Side-chain requirements of a nanobody directed at a Siphonobacter acyl carrier protein

The target was an acyl carrier protein from Siphonobacter, possibly a single domain of it, with the sequence: MKTSVNHLISSLKKLLNKSFYVYSSVRLNHSFKKDYGLTYQELCELTNELEHLTGQEIAEPSLRSIDTVGDLINAFRSAPLPLQATAVSVPLR

The site lay across several helices and their adjoining loops, and the starting binder was a nanobody (VHH) with the sequence: QVQLVESGGGSVQPGGSLRLSCVVSGYTSGTEEYGWFRQVPGKGLEWVSGIDADSGSAYYADSVKGRFTISQDNAKNTVYLQMNSLKPEDTAMYYCAADIDDGSDYPSEYYWGKGTQVTVSS

Co-folded model of the target and the binder:
């Protein structure tokens, strides 16, 4: 089963690798500008593509507050917890 | 098969402390990063803290900097989250995650625990 957060993170890694030529490991503290060399416009393009690929909606309307990979993950509002609800799934209600 | 099991959650008053643990078992030799995430019912998942498994470099979301400390014990395949100066807004289900390169196709994906509840209320 694909979860929305795993889909988001996987799509991000693929985009960085294939469209922005980031070949290093991706870390939550990596800065899009400092570590990957993205301009603000490229960050906007990345985010728009992520919304299209994942069907998830970014909650943060201004991308100026997004510096790191962790910031980007936190900006997406529809990333519920993964997975197998066997044990202790987050209640849908 | 990789399994993550969190523990240490509970109820505490504002200003209190809790220590979360996450034991990782199964194939772990390719672990690149551990993370702690949290979720309030009806809201999206929030990243809280991470640690690079090789270097031990720790990093935090702004909302928890100075209050939370992530650490690891590689001999026990365990990652910890020390939570101090807890606030009501820290109330959430806390999840441990590991980014493991298991030799499958790029990119590697996160493996998740089941969560442990933290409740901060007066």

All structures and changes in binding described here were predictions of a computational model, not experimental observations. Residues were numbered sequentially along each chain, not by an antibody convention.

In the starting model, the binder's Glu32 and Asp52 formed salt bridges with target Arg27, and its Asp99 with target Lys13, while its Glu33, Phe37, Trp47 and Tyr59 gathered around target Leu28. Each design was made from, and compared with, the best one so far, termed the baseline.

The first design, Y59F in CDR2, was predicted to be deleterious. Tyr59 had rested against target Leu28 and Asn29, whereas phenylalanine touched only Asn29. Since the two differ only by a hydroxyl, that group may have helped to position the ring against this loop.

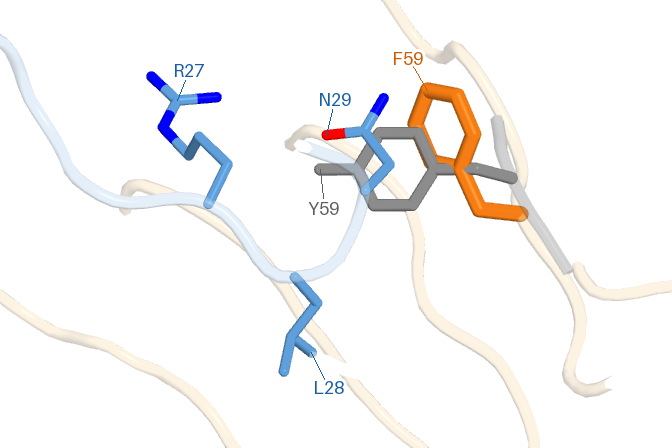
Close-up of Y59F, with the old side chain in gray, the new one in orange and target Arg27, Leu28 and Asn29 in blue. Here and below, any dashes link polar atoms that lie close in one sampled model; the text counts only contacts that most of the models share.

With P107I, in CDR3, the modelled interface deteriorated. Proline had lain against Ser10, Lys13 and Lys14 on a target helix. Isoleucine retained only the lysines, and the backbone of binder Tyr110 lost its hydrogen bond to target Asn6.

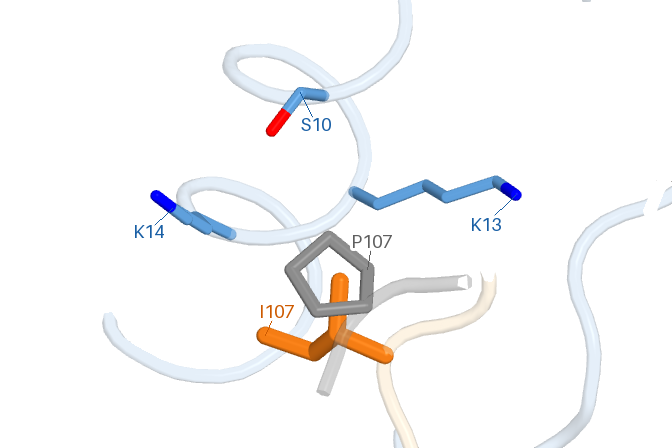
P107I beside target Ser10, Lys13 and Lys14.

P107L was predicted to be roughly neutral and was not kept. The binder shifted, and leucine exchanged all of proline's partners for target Asn17. The same Tyr110 hydrogen bond disappeared, so its loss alone did not explain the isoleucine result, although the new contact may have compensated here.

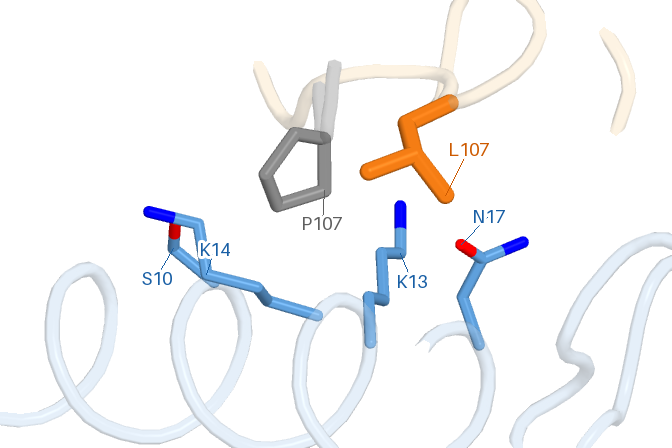
P107L beside target Ser10, Lys13, Lys14 and Asn17.

E33D, in CDR1, caused the modelled interface to deteriorate sharply. Aspartate preserved the contact with target Arg27 and the hydrogen bond to the Leu28 backbone, but no longer packed against Leu28, and binder Glu32 lost its salt bridge to Arg27. As the charge was unchanged, the likely cause was the shorter reach of a side chain lacking one methylene group.

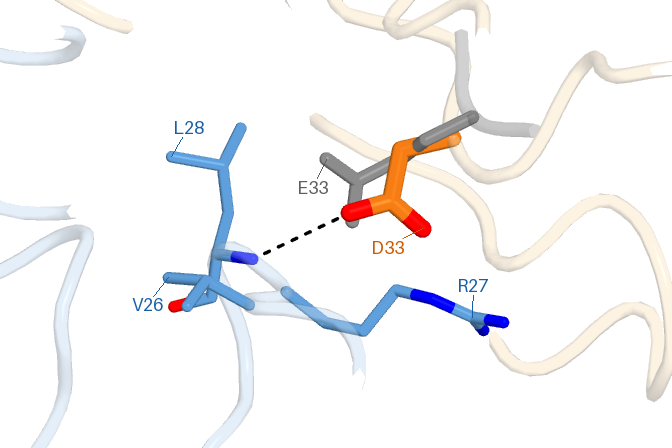
E33D with target Val26, Arg27 and Leu28.

The mutation Y59W was predicted to be deleterious. Like phenylalanine, tryptophan kept target Asn29 but lost Leu28, and a new contact between binder Glu32 and target Arg27 did not make up the difference. A larger aromatic surface appeared to offer no advantage here.

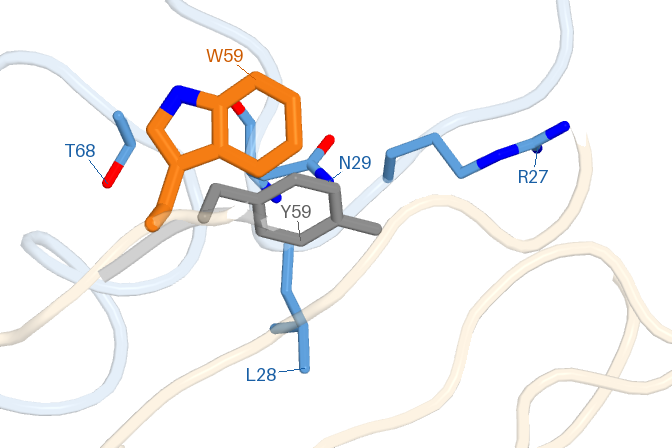
Y59W with target Arg27, Leu28, Asn29 and Thr68.

With Y59R the modelled interface improved, and this design became the baseline. The binder settled into a shifted pose, in which arginine left target Leu28, lay against Asn29 and Thr68, hydrogen-bonded to the Asn29 backbone and formed a salt bridge with Asp35. Target Asn29 also gained hydrogen bonds from binder Glu33 and a contact with binder Trp47. Closer engagement of this polar loop apparently outweighed the loss of the binder's Glu32 salt bridge and of its Ser108 backbone hydrogen bond to target Lys13.

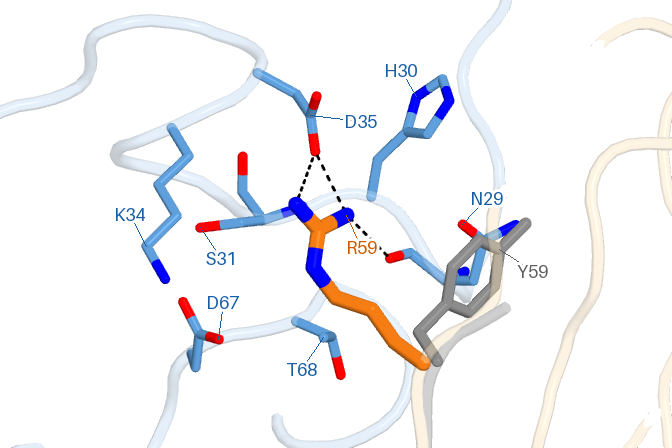
Y59R, with the old binder superimposed on the new pose, near target Asn29, Asp35 and Thr68.

R59T was predicted to be strongly deleterious. Threonine still touched target Asn29 but made none of arginine's other interactions. Binder Trp47 also parted from target Asn29 and Thr68, and binder Glu33 lost a hydrogen bond to Asn29. Although some contacts formed elsewhere, a short, branched side chain seemed unable to support this cluster.

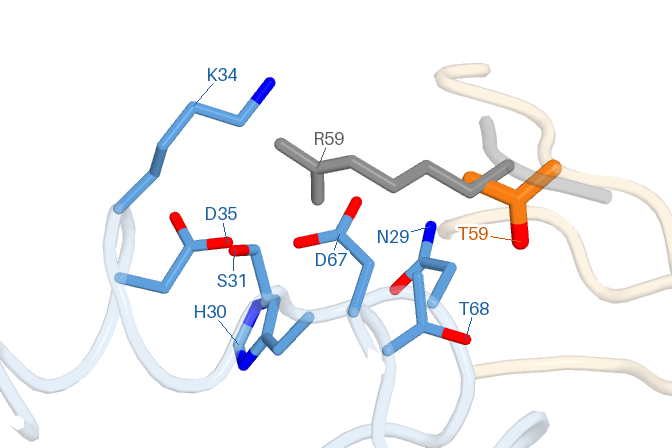
R59T near target Asn29, Asp35 and Thr68.

The modelled interface deteriorated severely with E109F, in CDR3. Glu109 had only grazed target Asn6, yet with phenylalanine the binder could not be placed reliably on the target. So marginal a contact did not explain so large an effect.

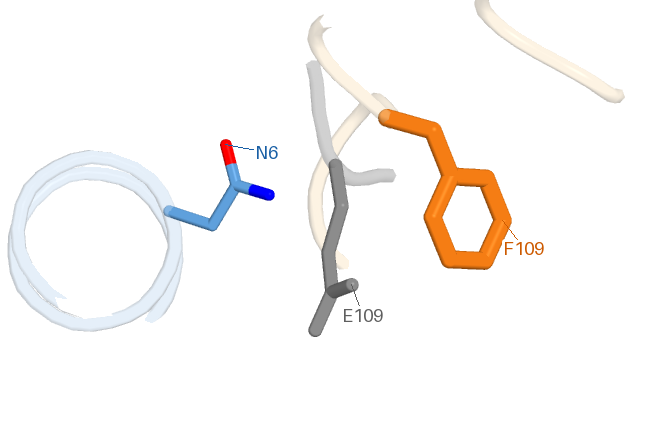
E109F and target Asn6.

For D52Y, in CDR2, the prediction was strongly deleterious. Asp52 had lain against target Arg27, pairing with its charge, and had hydrogen-bonded to Asn29. The tyrosine design yielded no dependable model of the complex, plausibly because a bulky, uncharged ring could not stand in for a compact carboxylate.

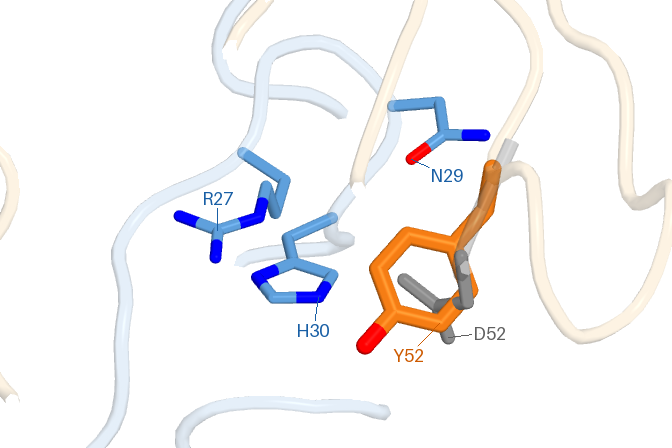
D52Y with target Arg27, Asn29 and His30.

D52N was predicted to be deleterious, though less so. Asparagine lost target Arg27 and only brushed Asn29. The binder moved, gaining some contacts but losing others, including the salt bridge from its Asp99 to target Lys13. Because asparagine is close to aspartate in size, the result suggested that the negative charge itself mattered.

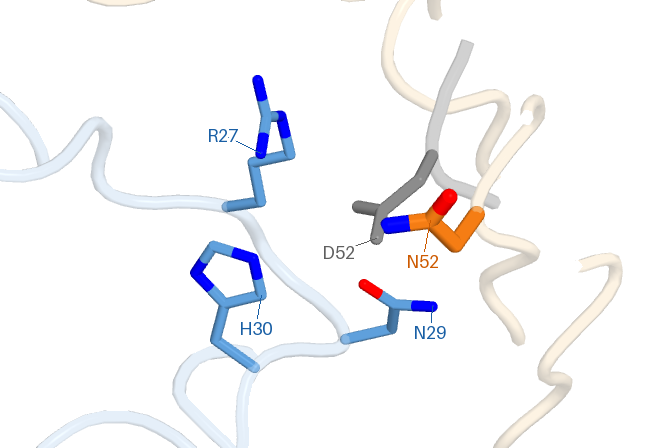
D52N with target Arg27, Asn29 and His30.

E33Y led to a large deterioration of the modelled interface. In the baseline, Glu33 ran along target Arg27 and Leu28 and hydrogen-bonded to the backbones of Leu28 and Asn29 and to the Asn29 side chain. No trustworthy pose emerged with tyrosine. Together with E33D, this implied a need for a slender acidic side chain of glutamate's length.

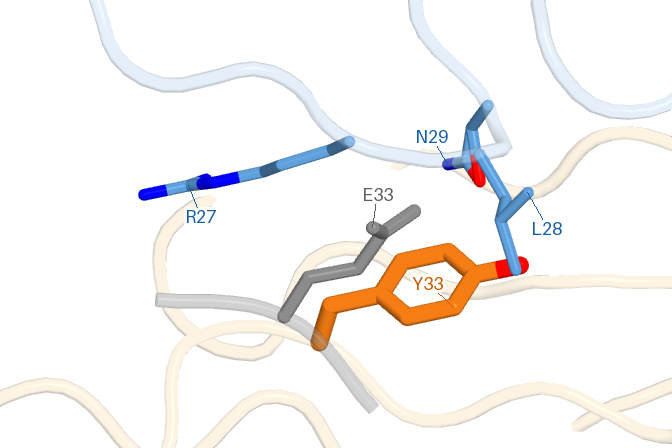
E33Y with target Arg27, Leu28 and Asn29.

The CDR1 mutation E32R was predicted to be deleterious. The residue's backbone still bonded to target Arg27, but its hydrogen bond to Ser25 was gone. Despite new hydrogen bonds elsewhere, the binder also lost its Asp99 salt bridge and a bond from its Glu33 to target Asn29. A positive charge placed near Arg27 may have unsettled these interactions.

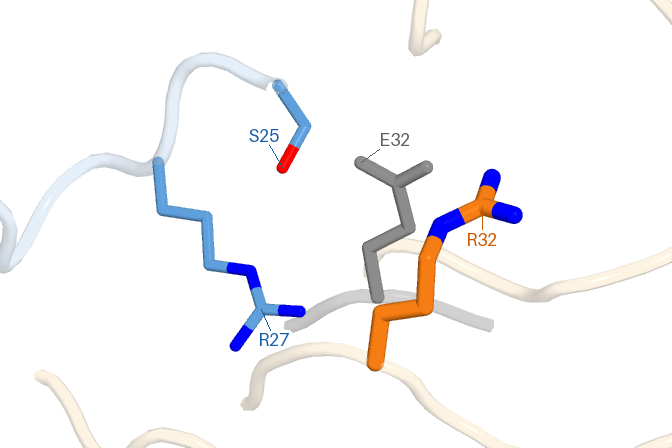
E32R beside target Ser25 and Arg27.

R59N was predicted to be beneficial and was carried forward as the baseline. Asparagine gave up the salt bridge with target Asp35 but kept the hydrogen bond to the Asn29 backbone and the packing against Asn29 and Thr68, while binder Asp52 gained a hydrogen bond to target His30. Arginine's charge therefore seemed dispensable, and a compact amide may have fitted the loop more comfortably.

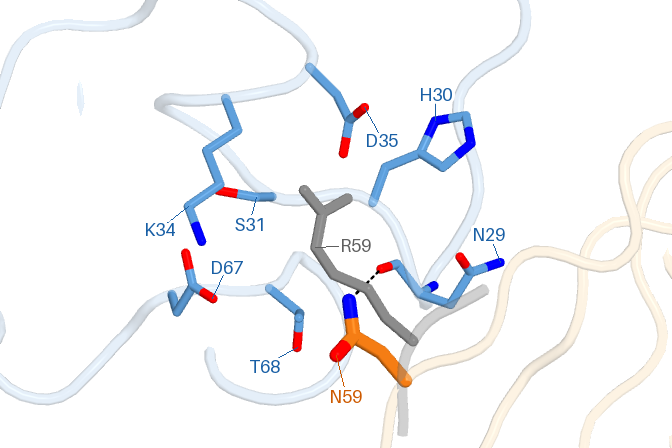
R59N near target Asn29, His30, Asp35 and Thr68.

With N59V the modelled interface deteriorated greatly. In an altered pose, valine touched target Leu28 and Asn29 but lost Thr68, and its hydrocarbon side chain could not bond to the Asn29 backbone. Binder Glu33 lost its hydrogen bonds to Asn29 as well. Valine and threonine share a short, beta-branched shape, which appeared ill suited to this position with or without a hydroxyl.

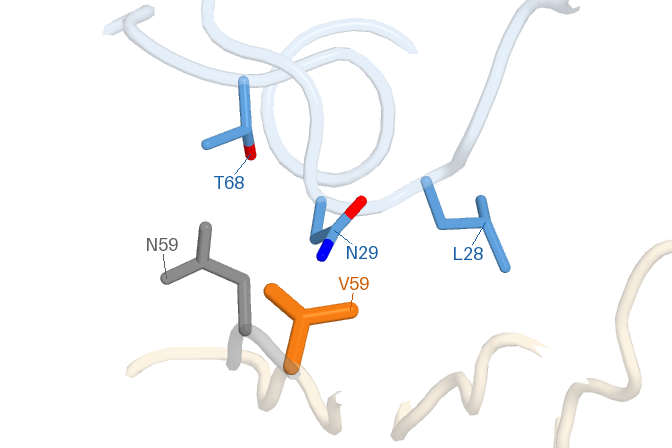
N59V near target Leu28, Asn29 and Thr68.

E109W left the modelled interface about as favorable as before and was not adopted. Glu109 had no persistent partner in this baseline, and tryptophan merely skimmed target Asn6. The contacts did not explain the contrast with E109F, which had been made on a different baseline, and no general rule about aromatic residues here could be drawn.

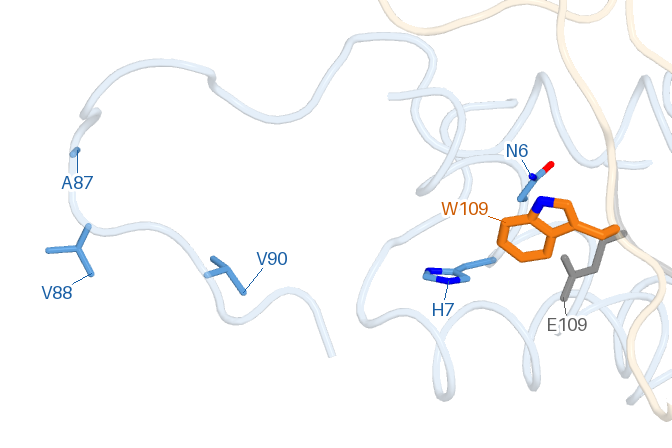
E109W with target Asn6, His7, Ala87, Val88 and Val90.

S108G, in CDR3, was predicted to be neutral, and serine was retained. Ser108 had hydrogen-bonded to target Lys13 through both backbone and side chain, whereas glycine made no lasting contact. Those bonds presumably contributed little overall, as is common when water can take their place.

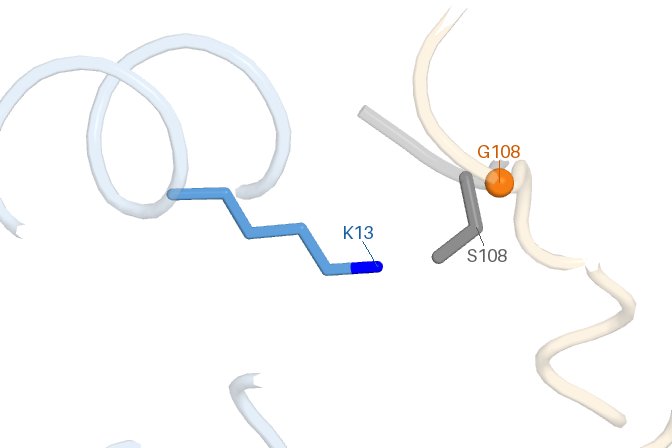
S108G and target Lys13.

The best design thus differed from the start only by Y59N, reached by way of arginine. Its interface was modelled with confidence and was predicted to be greatly improved over the original. Its sequence was: QVQLVESGGGSVQPGGSLRLSCVVSGYTSGTEEYGWFRQVPGKGLEWVSGIDADSGSANYADSVKGRFTISQDNAKNTVYLQMNSLKPEDTAMYYCAADIDDGSDYPSEYYWGKGTQVTVSS

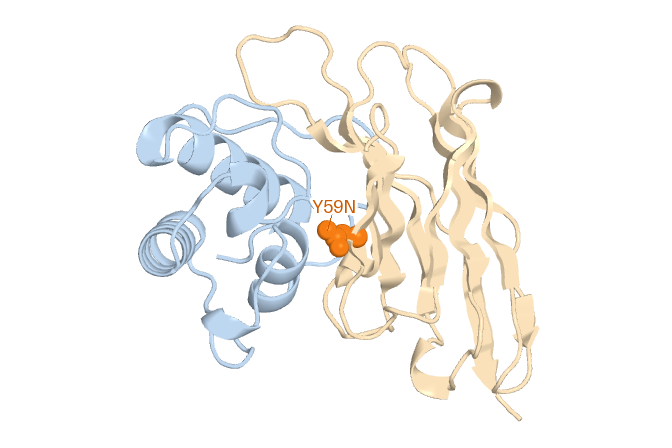
The whole final complex, with the target in pale blue, the binder in pale orange and the side chain of binder Asn59 as orange spheres.

Taken together, the predictions favored a binder that met the target loop from Arg27 to His30 with closely fitted polar side chains. Binder position 59 did best with a residue that both hydrogen-bonded to the target's Asn29 backbone and reached its Thr68, asparagine ahead of arginine. Position 33 favored full-length glutamate, position 52 a negatively charged aspartate facing target Arg27, and position 32 glutamate over arginine. Around these, the binder's Phe37, Leu45, Trp47, Tyr110 and Trp112 covered target Val5, Ile9, Leu28 and Leu81, and its Asp99 paired with target Lys13, although none of these positions was varied. The mutations tried at binder positions 107 to 109 brought no predicted gain, and Ile107 and Phe109 were disfavored. Above all, the predictions argued against aromatic or beta-branched residues at 59, a shorter or bulkier residue at 33, and removal or reversal of the negative charges near target Arg27.